# Designing a minibinder against a bacterial SCP2 domain

The surface covered on this target, a bacterial SCP2 domain-containing protein, is mostly helical. An exposed tryptophan and a lysine mark one part of it, and a histidine and two glutamates mark another. The binder is a three-helix protein of 65 residues. All structures and binding effects here come from computation, not experiment.

Target sequence: MSTFPSLDYVQALRAHCNSLEPFNKATEWADVNLVLTFGEKRFWLKVYRGQIIDVMEYLPMSNAFGYRVVVSGQEDAWRDLMSGTKSWALLSTGRITIDGDLLEANRIHEALCLLVESLADVPEEK

Starting binder: DEEEEELEKVLEKADERQLQRMAMYFRRRIRSLEDMGEDNSERLEELSGQFIEVLEFRKELAARQ

A model of the two together, with the target as the first chain:
């Protein structure tokens, strides 16, 4: 059952992103860890050479791996995205943000945009 | 085009700060695709059209003030 926001949902999101040729190309040379925040729920993702190769729930006291990029938004912003609000509307108005190490974020900027867009294509399942 | 209609709705209600943020978003995404060095002419054409539309609305807003 992949209900938003859950680790199972993020695994579905990972599978979707990994199936996208533009995402594979945008991350072809990537070696970066990022945190994806859905309100109070946070998930750590490892992006390596064309793939999201690992995901886990981010618990600051128990996560030793670090990260360089954060993609954040309140739950309502993400649910609006899943309901048809365009990703550019949420990103351009600051309801969803990309932060962290600017050099690292810029290197994979298109991939981060595709990741955000992908929530529109990964519905909740029961 | 549903995408074009959605953009126009947002632009009609946007203030200068929003228009600035939107212009930065489209420019940054266009630059990222160009820096990747791949032929994405369809995606670049769409993004460029959106960027131009934002700039036209900024010009119109400035003219009213």
């Amino acid at each position: 059952m992949s209900t938003f926001p859950s680790l199972d949902y993020v695994q579905a999101l990972r599978a979707h992103c990994n199936s996208l040729e533009p995402f594979n190309k945008a991350t072809e040379w990537a070696d970066v860890n990022l945190v994806l925040t859905f309100g109070e729920k946070r998930f750590w993702l490892k992006v390596y050479r064309g793939q999201i190769i690992d995901v886990m729930e981010y618990l600051p006291m128990s996560n030793a791996f670090g990260y360089r990029v954060v993609v954040s938004g309140q739950e309502d912003a993400w649910r609006d995205l899943m309901s048809g609000t365009k990703s550019w509307a949420l990103l351009s108005t600051g309801r969803i943000t990309i932060d962290g190490d600017l050099l690292e974020a810029n290197r994979i900027h298109e991939a981060l945009c595709l990741l955000v867009e992908s929530l529109a294509d990964v519905p909740e399942e029961k | 085009d549903e995408e074009e209609e959605e953009l126009e709705k947002v632009l009609e209600k946007a203030d200068e700060r929003q228009l600035q943020r939107m212009a930065m978003y489209f420019r940054r995404r266009i630059r990222s695709l160009e820096d990747m060095g791949e032929d994405n002419s369809e995606r670049l054409e769409e993004l460029s059209g959106q960027f131009i539309e934002v700039l036209e609305f900024r010009k119109e807003l400035a003219a009213r003030q």

At the start, binder helix 1 meets target Lys86 and Trp88. Helix 2 runs from that tryptophan across target His109 and Glu110, and helix 3 reaches the same glutamate. Each variant is made from the incumbent, the best design so far, and compared with it. Mutations always refer to the binder.

## 1. Y25F and L33R

On helix 2, binder Tyr25 rests against target Trp88, Leu91 and Ser92, and binder Leu33 against target Glu110. The variant is less likely to bind, by the model, and is dropped. It has no reliable predicted placement, so the loss of a hydroxyl cannot be separated from the addition of a long, charged side chain.

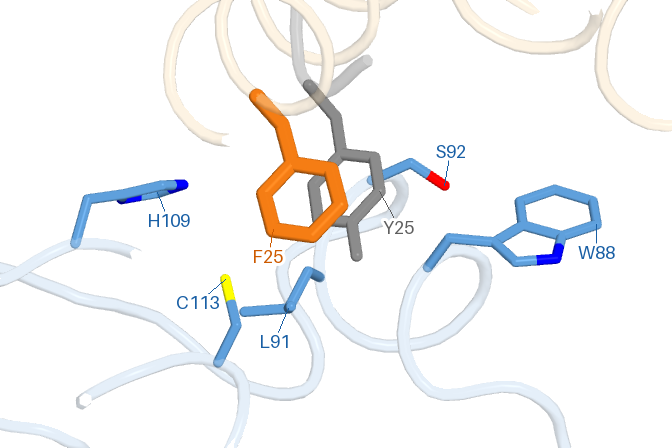
Y25F is shown with the old side chain in gray, the new one in orange, and target Trp88, Leu91, Ser92, His109 and Cys113 in blue. Throughout, dashed lines are the polar contacts of just the one model drawn; the text goes by what most predictions agree on, which may be fewer bonds.

## 2. L7D and R43L

Binder Leu7, on helix 1, touches target Trp88. Binder Arg43, on helix 3, touches target Pro22 and forms a salt bridge with Glu110. The model makes this variant far less likely to bind and cannot place it with confidence. Putting a carboxylate against an aromatic ring may be costly, as may removing a charge pair.

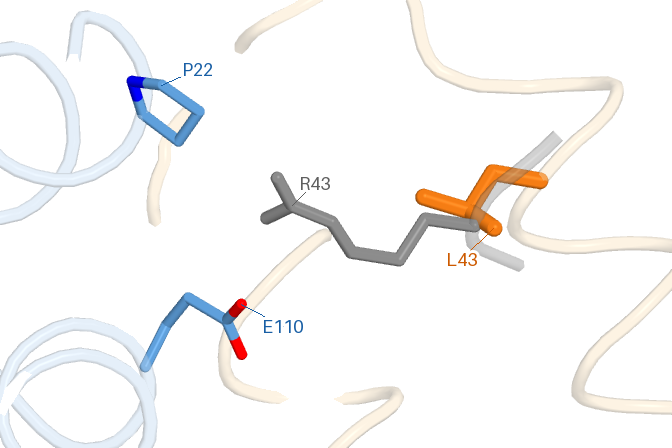
R43L is overlaid on the earlier design's pose, with target Pro22 and Glu110.

## 3. R28S and R29M

Two helix 2 arginines change. Binder Arg28 lies against target His109, while binder Arg29 touches target Cys113 and pairs with Glu110 and Glu117. Binding becomes far less likely, by the model, and the incumbent stays. No dependable pose emerges to show whether the cost comes from shortening position 28, placing methionine at 29, or both.

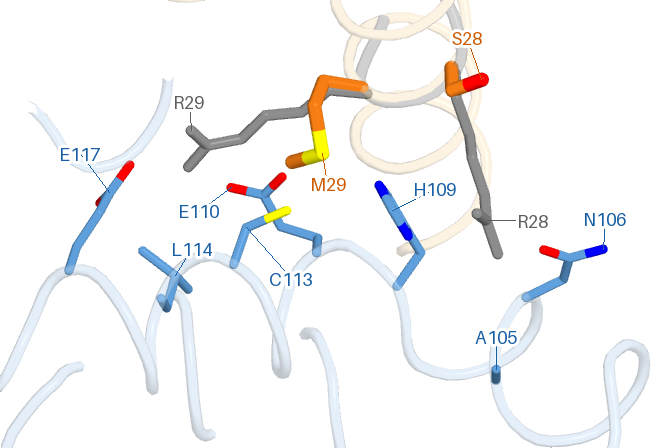
R28S and R29M appear on the earlier pose near target His109, Glu110, Cys113 and Glu117.

## 4. E3R, E6D and M22R

On helix 1, binder Glu3 forms a salt bridge with target Lys86 and a hydrogen bond to Trp88, and binder Glu6 touches both. Binder Met22, on helix 2, contacts target Trp88 and Ser92. By the model, this variant is much less likely to bind. Its placement is uncertain, but arginine at 3 could repel the lysine, and arginine at 22 could spoil nonpolar packing.

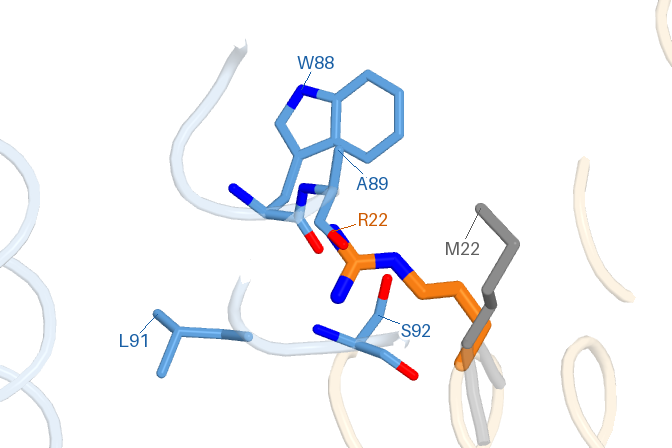
M22R is laid onto the earlier pose beside target Trp88, Ala89, Leu91 and Ser92.

## 5. Y25F and R29S

Binder Tyr25 sits on target Trp88, Leu91 and Ser92, and binder Arg29 bridges target Glu110 and Glu117. This variant is far more likely to bind, by the model, and becomes the incumbent.

Binder Phe25 keeps the tyrosine's partners and adds target His109 and Cys113. Binder Ser29 gives up both salt bridges and makes a hydrogen bond to target His109. Nearby, binder Arg21, Met22 and Phe26 gain contacts with target Gly94, Thr93 and Ser92, respectively, though some helix 1 packing and a hydrogen bond to the target backbone disappear. Smaller side chains may let helix 2 settle more closely. Neither mutation can take the credit alone.

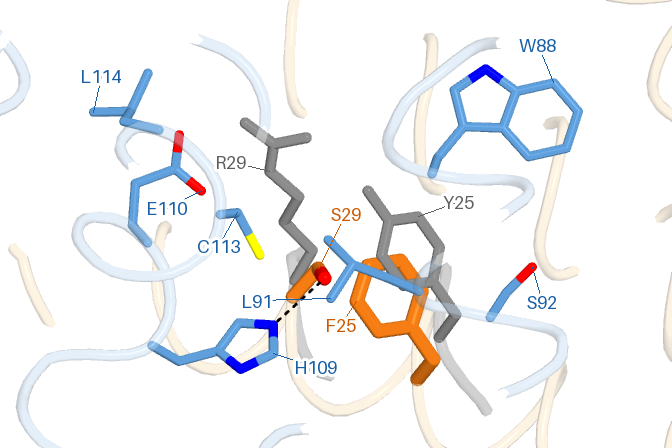
Y25F and R29S are shown among target Trp88, Leu91, Ser92, His109, Glu110 and Cys113.

## 6. S32P and M36Q

Further along helix 2, binder Ser32 touches target His109 and hydrogen-bonds to the backbone of Glu110. Binder Met36 lies against target Ala26 and Glu110. The model finds the variant far less likely to bind, with no settled pose. Proline lacks the hydroxyl and tends to distort a helix, and glutamine makes a packing position more polar. Either could account for the loss.

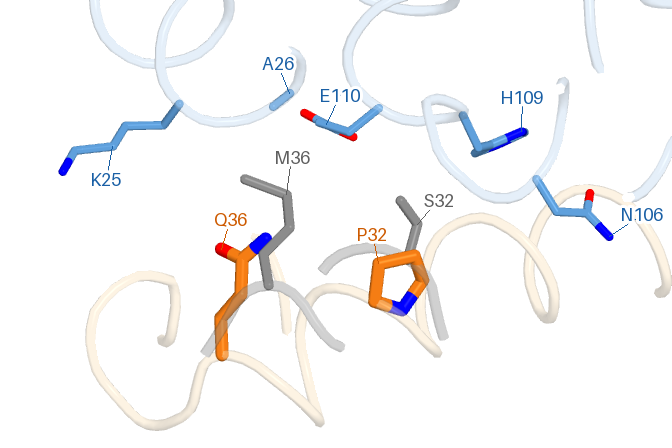
S32P and M36Q are overlaid on the earlier pose near target Ala26, His109 and Glu110.

## 7. L7V and R21N

Binder Leu7 contacts target Trp88, and binder Arg21, on helix 2, stretches across target Ser92, Thr93 and Gly94. The pair leaves the design much less likely to bind, by the model. New contacts cannot be assigned reliably, but both replacements are shorter and may fail to reach their partners.

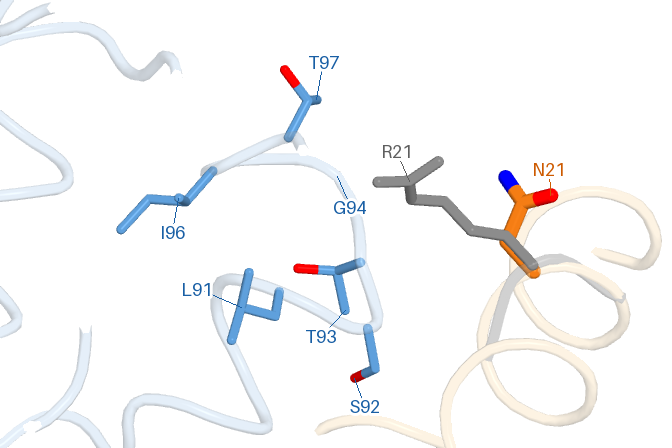
R21N is shown near target Ser92, Thr93 and Gly94.

## 8. L11A and M36L

Binder Leu11, on helix 1, has no consistent target contact, while binder Met36 touches target Ala26 and Glu110. By the model, binding is far less likely, and the pose is unresolved. Leucine preserves the nonpolar character of position 36, whereas alanine at 11 might weaken the binder's own core. This pair cannot distinguish their effects.

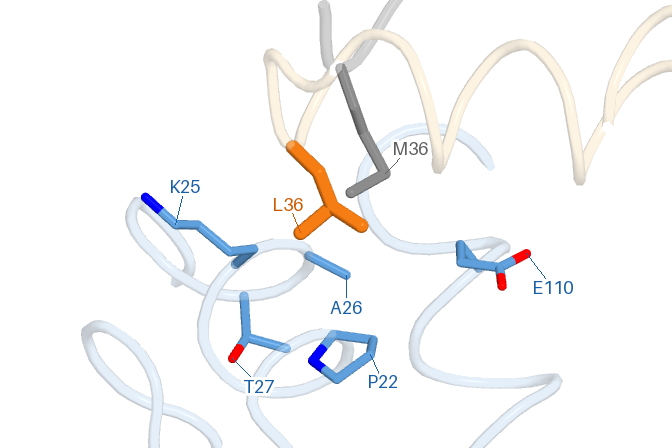
M36L appears on the earlier pose beside target Lys25, Ala26 and Glu110.

## 9. R28I and R43K

In the incumbent, binder Arg28 hydrogen-bonds to target Asn106 and touches His109, and binder Arg43 pairs with target Glu110. The variant is far less likely to bind, by the model, and lacks a trustworthy pose. Isoleucine cannot make the side-chain hydrogen bond. Lysine keeps the positive charge, but may not match arginine's reach and geometry.

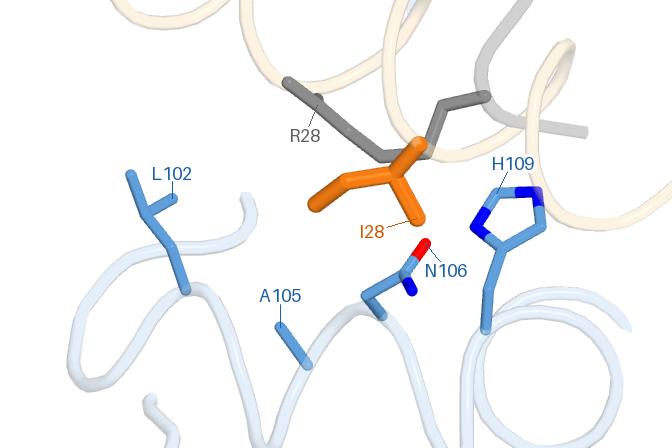
R28I is shown with target Leu102, Ala105, Asn106 and His109.

## 10. M36E and Q50Y

Binder Met36 rests on target Ala26 and Glu110, and binder Gln50, on helix 3, only grazes target Trp88. The model judges this variant much less likely to bind. Binder Glu36 retains only marginal contact with the methionine's partners, and binder Tyr50 finds no lasting partner on the target. Lost packing and repulsion from target Glu110 are plausible causes.

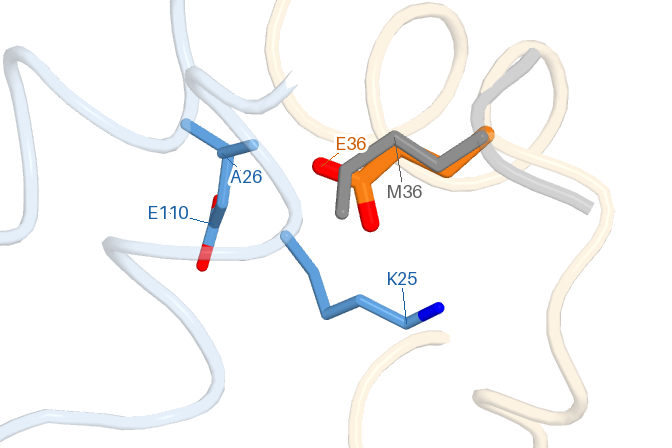
M36E is shown beside target Lys25, Ala26 and Glu110.

## 11. E3D and E6I

Binder Glu3 now only brushes target Lys86 and Trp88, while binder Glu6 lies against that tryptophan. The variant is more likely to bind, by the model, and both mutations are carried forward.

Binder Asp3 forms a salt bridge with target Lys86, and both touches and hydrogen-bonds to Trp88. Binder Ile6 packs against the same two residues. The shorter acid may position its charge better, and isoleucine probably offers the ring a better nonpolar surface. The gain comes even though binder Met22 loses contact with target Thr93, and binder Arg28 with target Asn106.

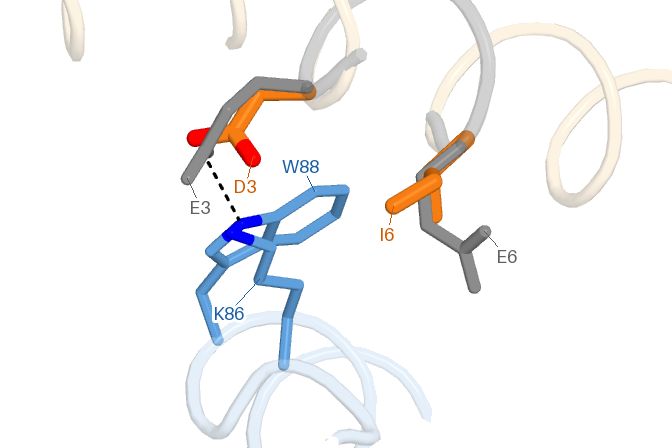
E3D and E6I are shown with target Lys86 and Trp88.

## 12. F25Y and R28Y

Binder Phe25 contacts target Trp88, Leu91, Ser92, His109 and Cys113, and binder Arg28 shares the histidine. With tyrosine at both positions, the design is far less likely to bind, by the model. Both new residues keep the old partners, so the contacts do not explain the result. Burying a hydroxyl at 25 or losing the charge at 28 might matter.

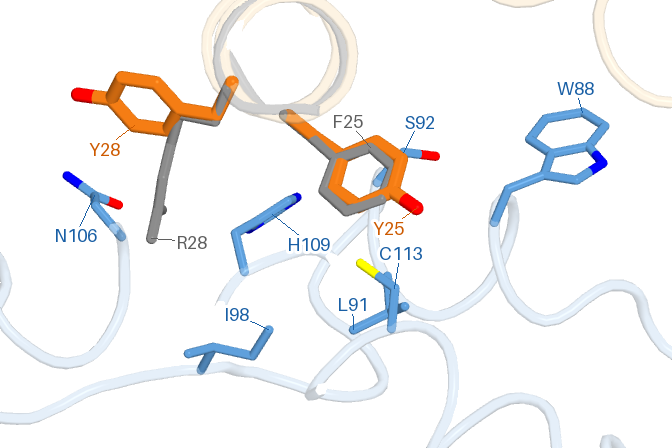
F25Y and R28Y are shown among target Trp88, Leu91, Ser92, Asn106, His109 and Cys113.

## 13. E2Y and R28N

Binder Glu2, at the start of helix 1, hardly reaches target Lys86, and binder Arg28 leans on target His109. Here the model makes binding far less likely. Binder Tyr2 has no stable target contact, and binder Asn28 only skims target Asn106 and His109. Binder Met22 regains target Thr93, but binder Asp3 loses its salt bridge and its packing against target Trp88. The cost may therefore be spread over helices 1 and 2.

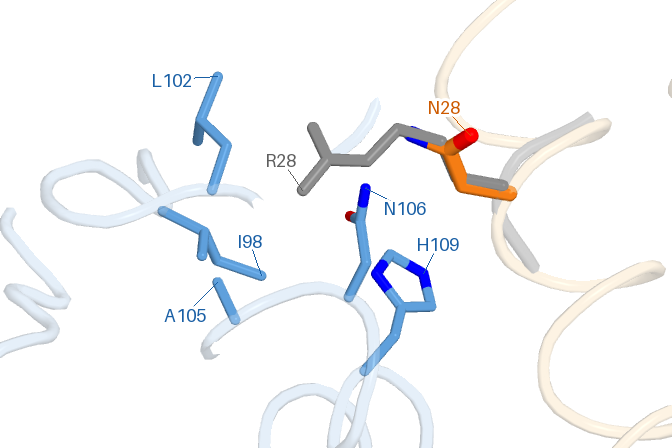
R28N is shown near target Ala105, Asn106 and His109.

## 14. V10I, M36L and L47A

Binder Val10, on helix 1, makes only glancing contact with target Thr93. Binder Met36 touches target Ala26 and Glu110, and binder Leu47, on helix 3, has no regular target partner. By the model, this variant is more likely to bind, and it takes over as the incumbent.

Binder Ile10 reaches target Trp88, binder Leu36 keeps the methionine's contacts, and binder Ala47 stays out of the interface. Binder Arg43 adds a salt bridge to target Glu117, while binder Arg21 and Phe25 lose target Ser92 and Trp88, respectively. The new packing and charge pair may explain the gain, though no mutation is isolated. Since M36L is tolerated here, L11A becomes the likelier problem in variant 8.

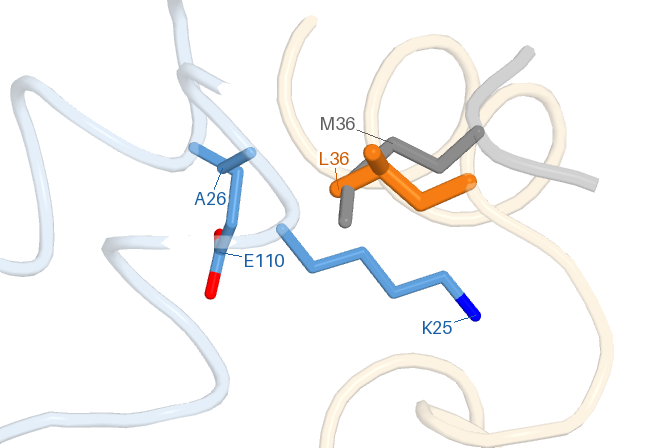
M36L is shown with target Lys25, Ala26 and Glu110.

## 15. D1S, L33R and E60Q

Binder Leu33 lies against target Glu110. Neither binder Asp1, at the chain's tip, nor binder Glu60, on helix 3, consistently touches the target. The variant is far less likely to bind, by the model, and cannot be placed reliably. Suspicion falls on L33R, the only interface mutation, although the others could act indirectly.

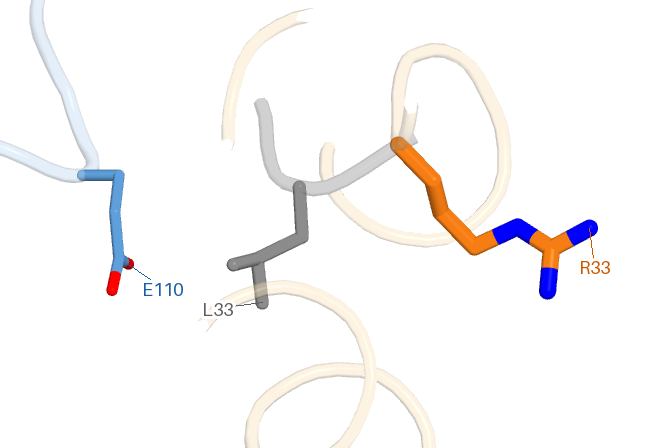
L33R is overlaid on the earlier pose next to target Glu110.

## 16. L11A and L33R

Two binder leucines change: Leu11, which has no regular target contact, and Leu33, which touches target Glu110. The model rates binding as much less likely and gives no firm pose. Each mutation has already appeared in a rejected variant, so damage to the binder's core, its interface or both is plausible.

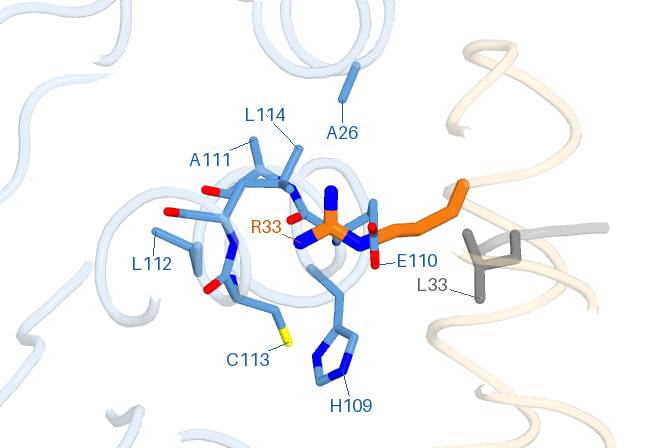
L33R appears on the earlier pose among target Ala26, His109, Glu110, Cys113 and Leu114.

## 17. L33R and D35A

Binder Leu33 contacts target Glu110, while Asp35, on the same binder helix, has no persistent target partner. By the model, the variant is far less likely to bind, and its position is again uncertain. L33R never appears alone, but it loses with every companion. Arginine near a glutamate looks attractive on paper, yet this site probably needs compact nonpolar packing.

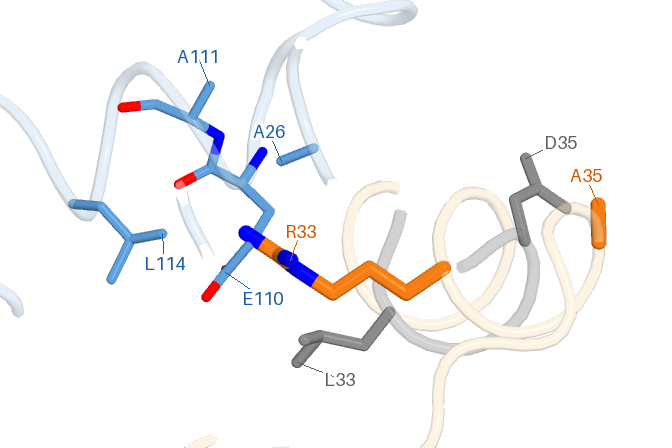
L33R and D35A are laid onto the earlier pose near target Ala26, Glu110, Ala111 and Leu114.

## 18. F25L and L33F

Binder Phe25 touches target Leu91, Ser92, His109 and Cys113, and binder Leu33 touches target Glu110. Swapping these side chains makes binding far less likely, by the model, with no convincing pose. Both positions remain nonpolar, which suggests that shape matters: leucine may underfill one site, or phenylalanine may crowd the other.

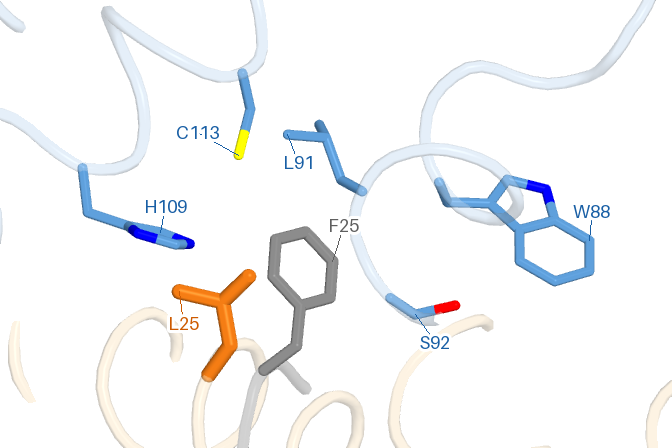
F25L is overlaid on the earlier pose with target Trp88, Leu91, Ser92, His109 and Cys113.

## What this target wants from a binder

The best design is variant 14, which carries E3D, E6I, V10I, Y25F, R29S, M36L and L47A. By the model, it is far more likely to bind than the starting design, and its interface is predicted with confidence.

Final binder: DEDEEILEKILEKADERQLQRMAMFFRRSIRSLEDLGEDNSERLEEASGQFIEVLEFRKELAARQ

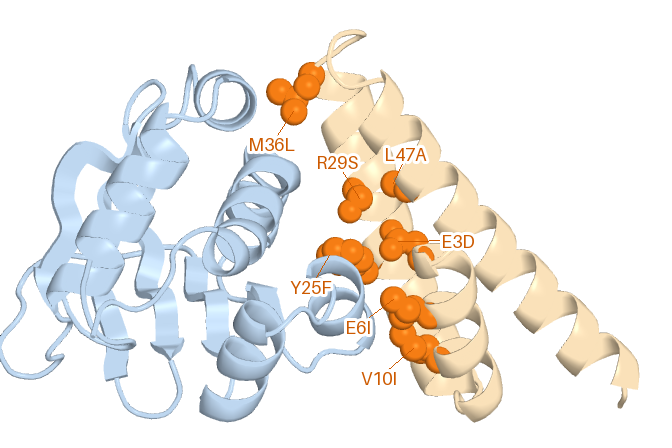
The final complex is shown with the target in pale blue, the binder in pale orange, and side chains that differ from the start as orange spheres.

The predictions favor nonpolar packing around target Trp88, supplied by binder Ile6, Leu7, Ile10 and Phe26, with a short acid at binder position 3 to pair with target Lys86. In the middle of the interface, they favor phenylalanine at binder position 25, spanning target Leu91, Ser92, His109 and Cys113. Binder Arg28 rests on that histidine, and the small binder residues Ser29 and Ser32 hydrogen-bond to it and to the backbone of target Glu110, respectively.

Around target Glu110, the preferred arrangement uses leucines at binder positions 33 and 36. Charge pairs come from beyond helix 2: binder Arg43 meets target Glu110 and Glu117, and binder Asp39, in a loop, meets target Lys25.

The predictions argue against charges at binder packing positions 7, 22, 33 and 36, proline within helix 2, replacing binder Arg28 or Arg43, and trimming binder Leu11 to alanine. Because every variant combines mutations, these preferences are inferences, best supported where they recur, as with keeping arginine at 28 and leucine at 33.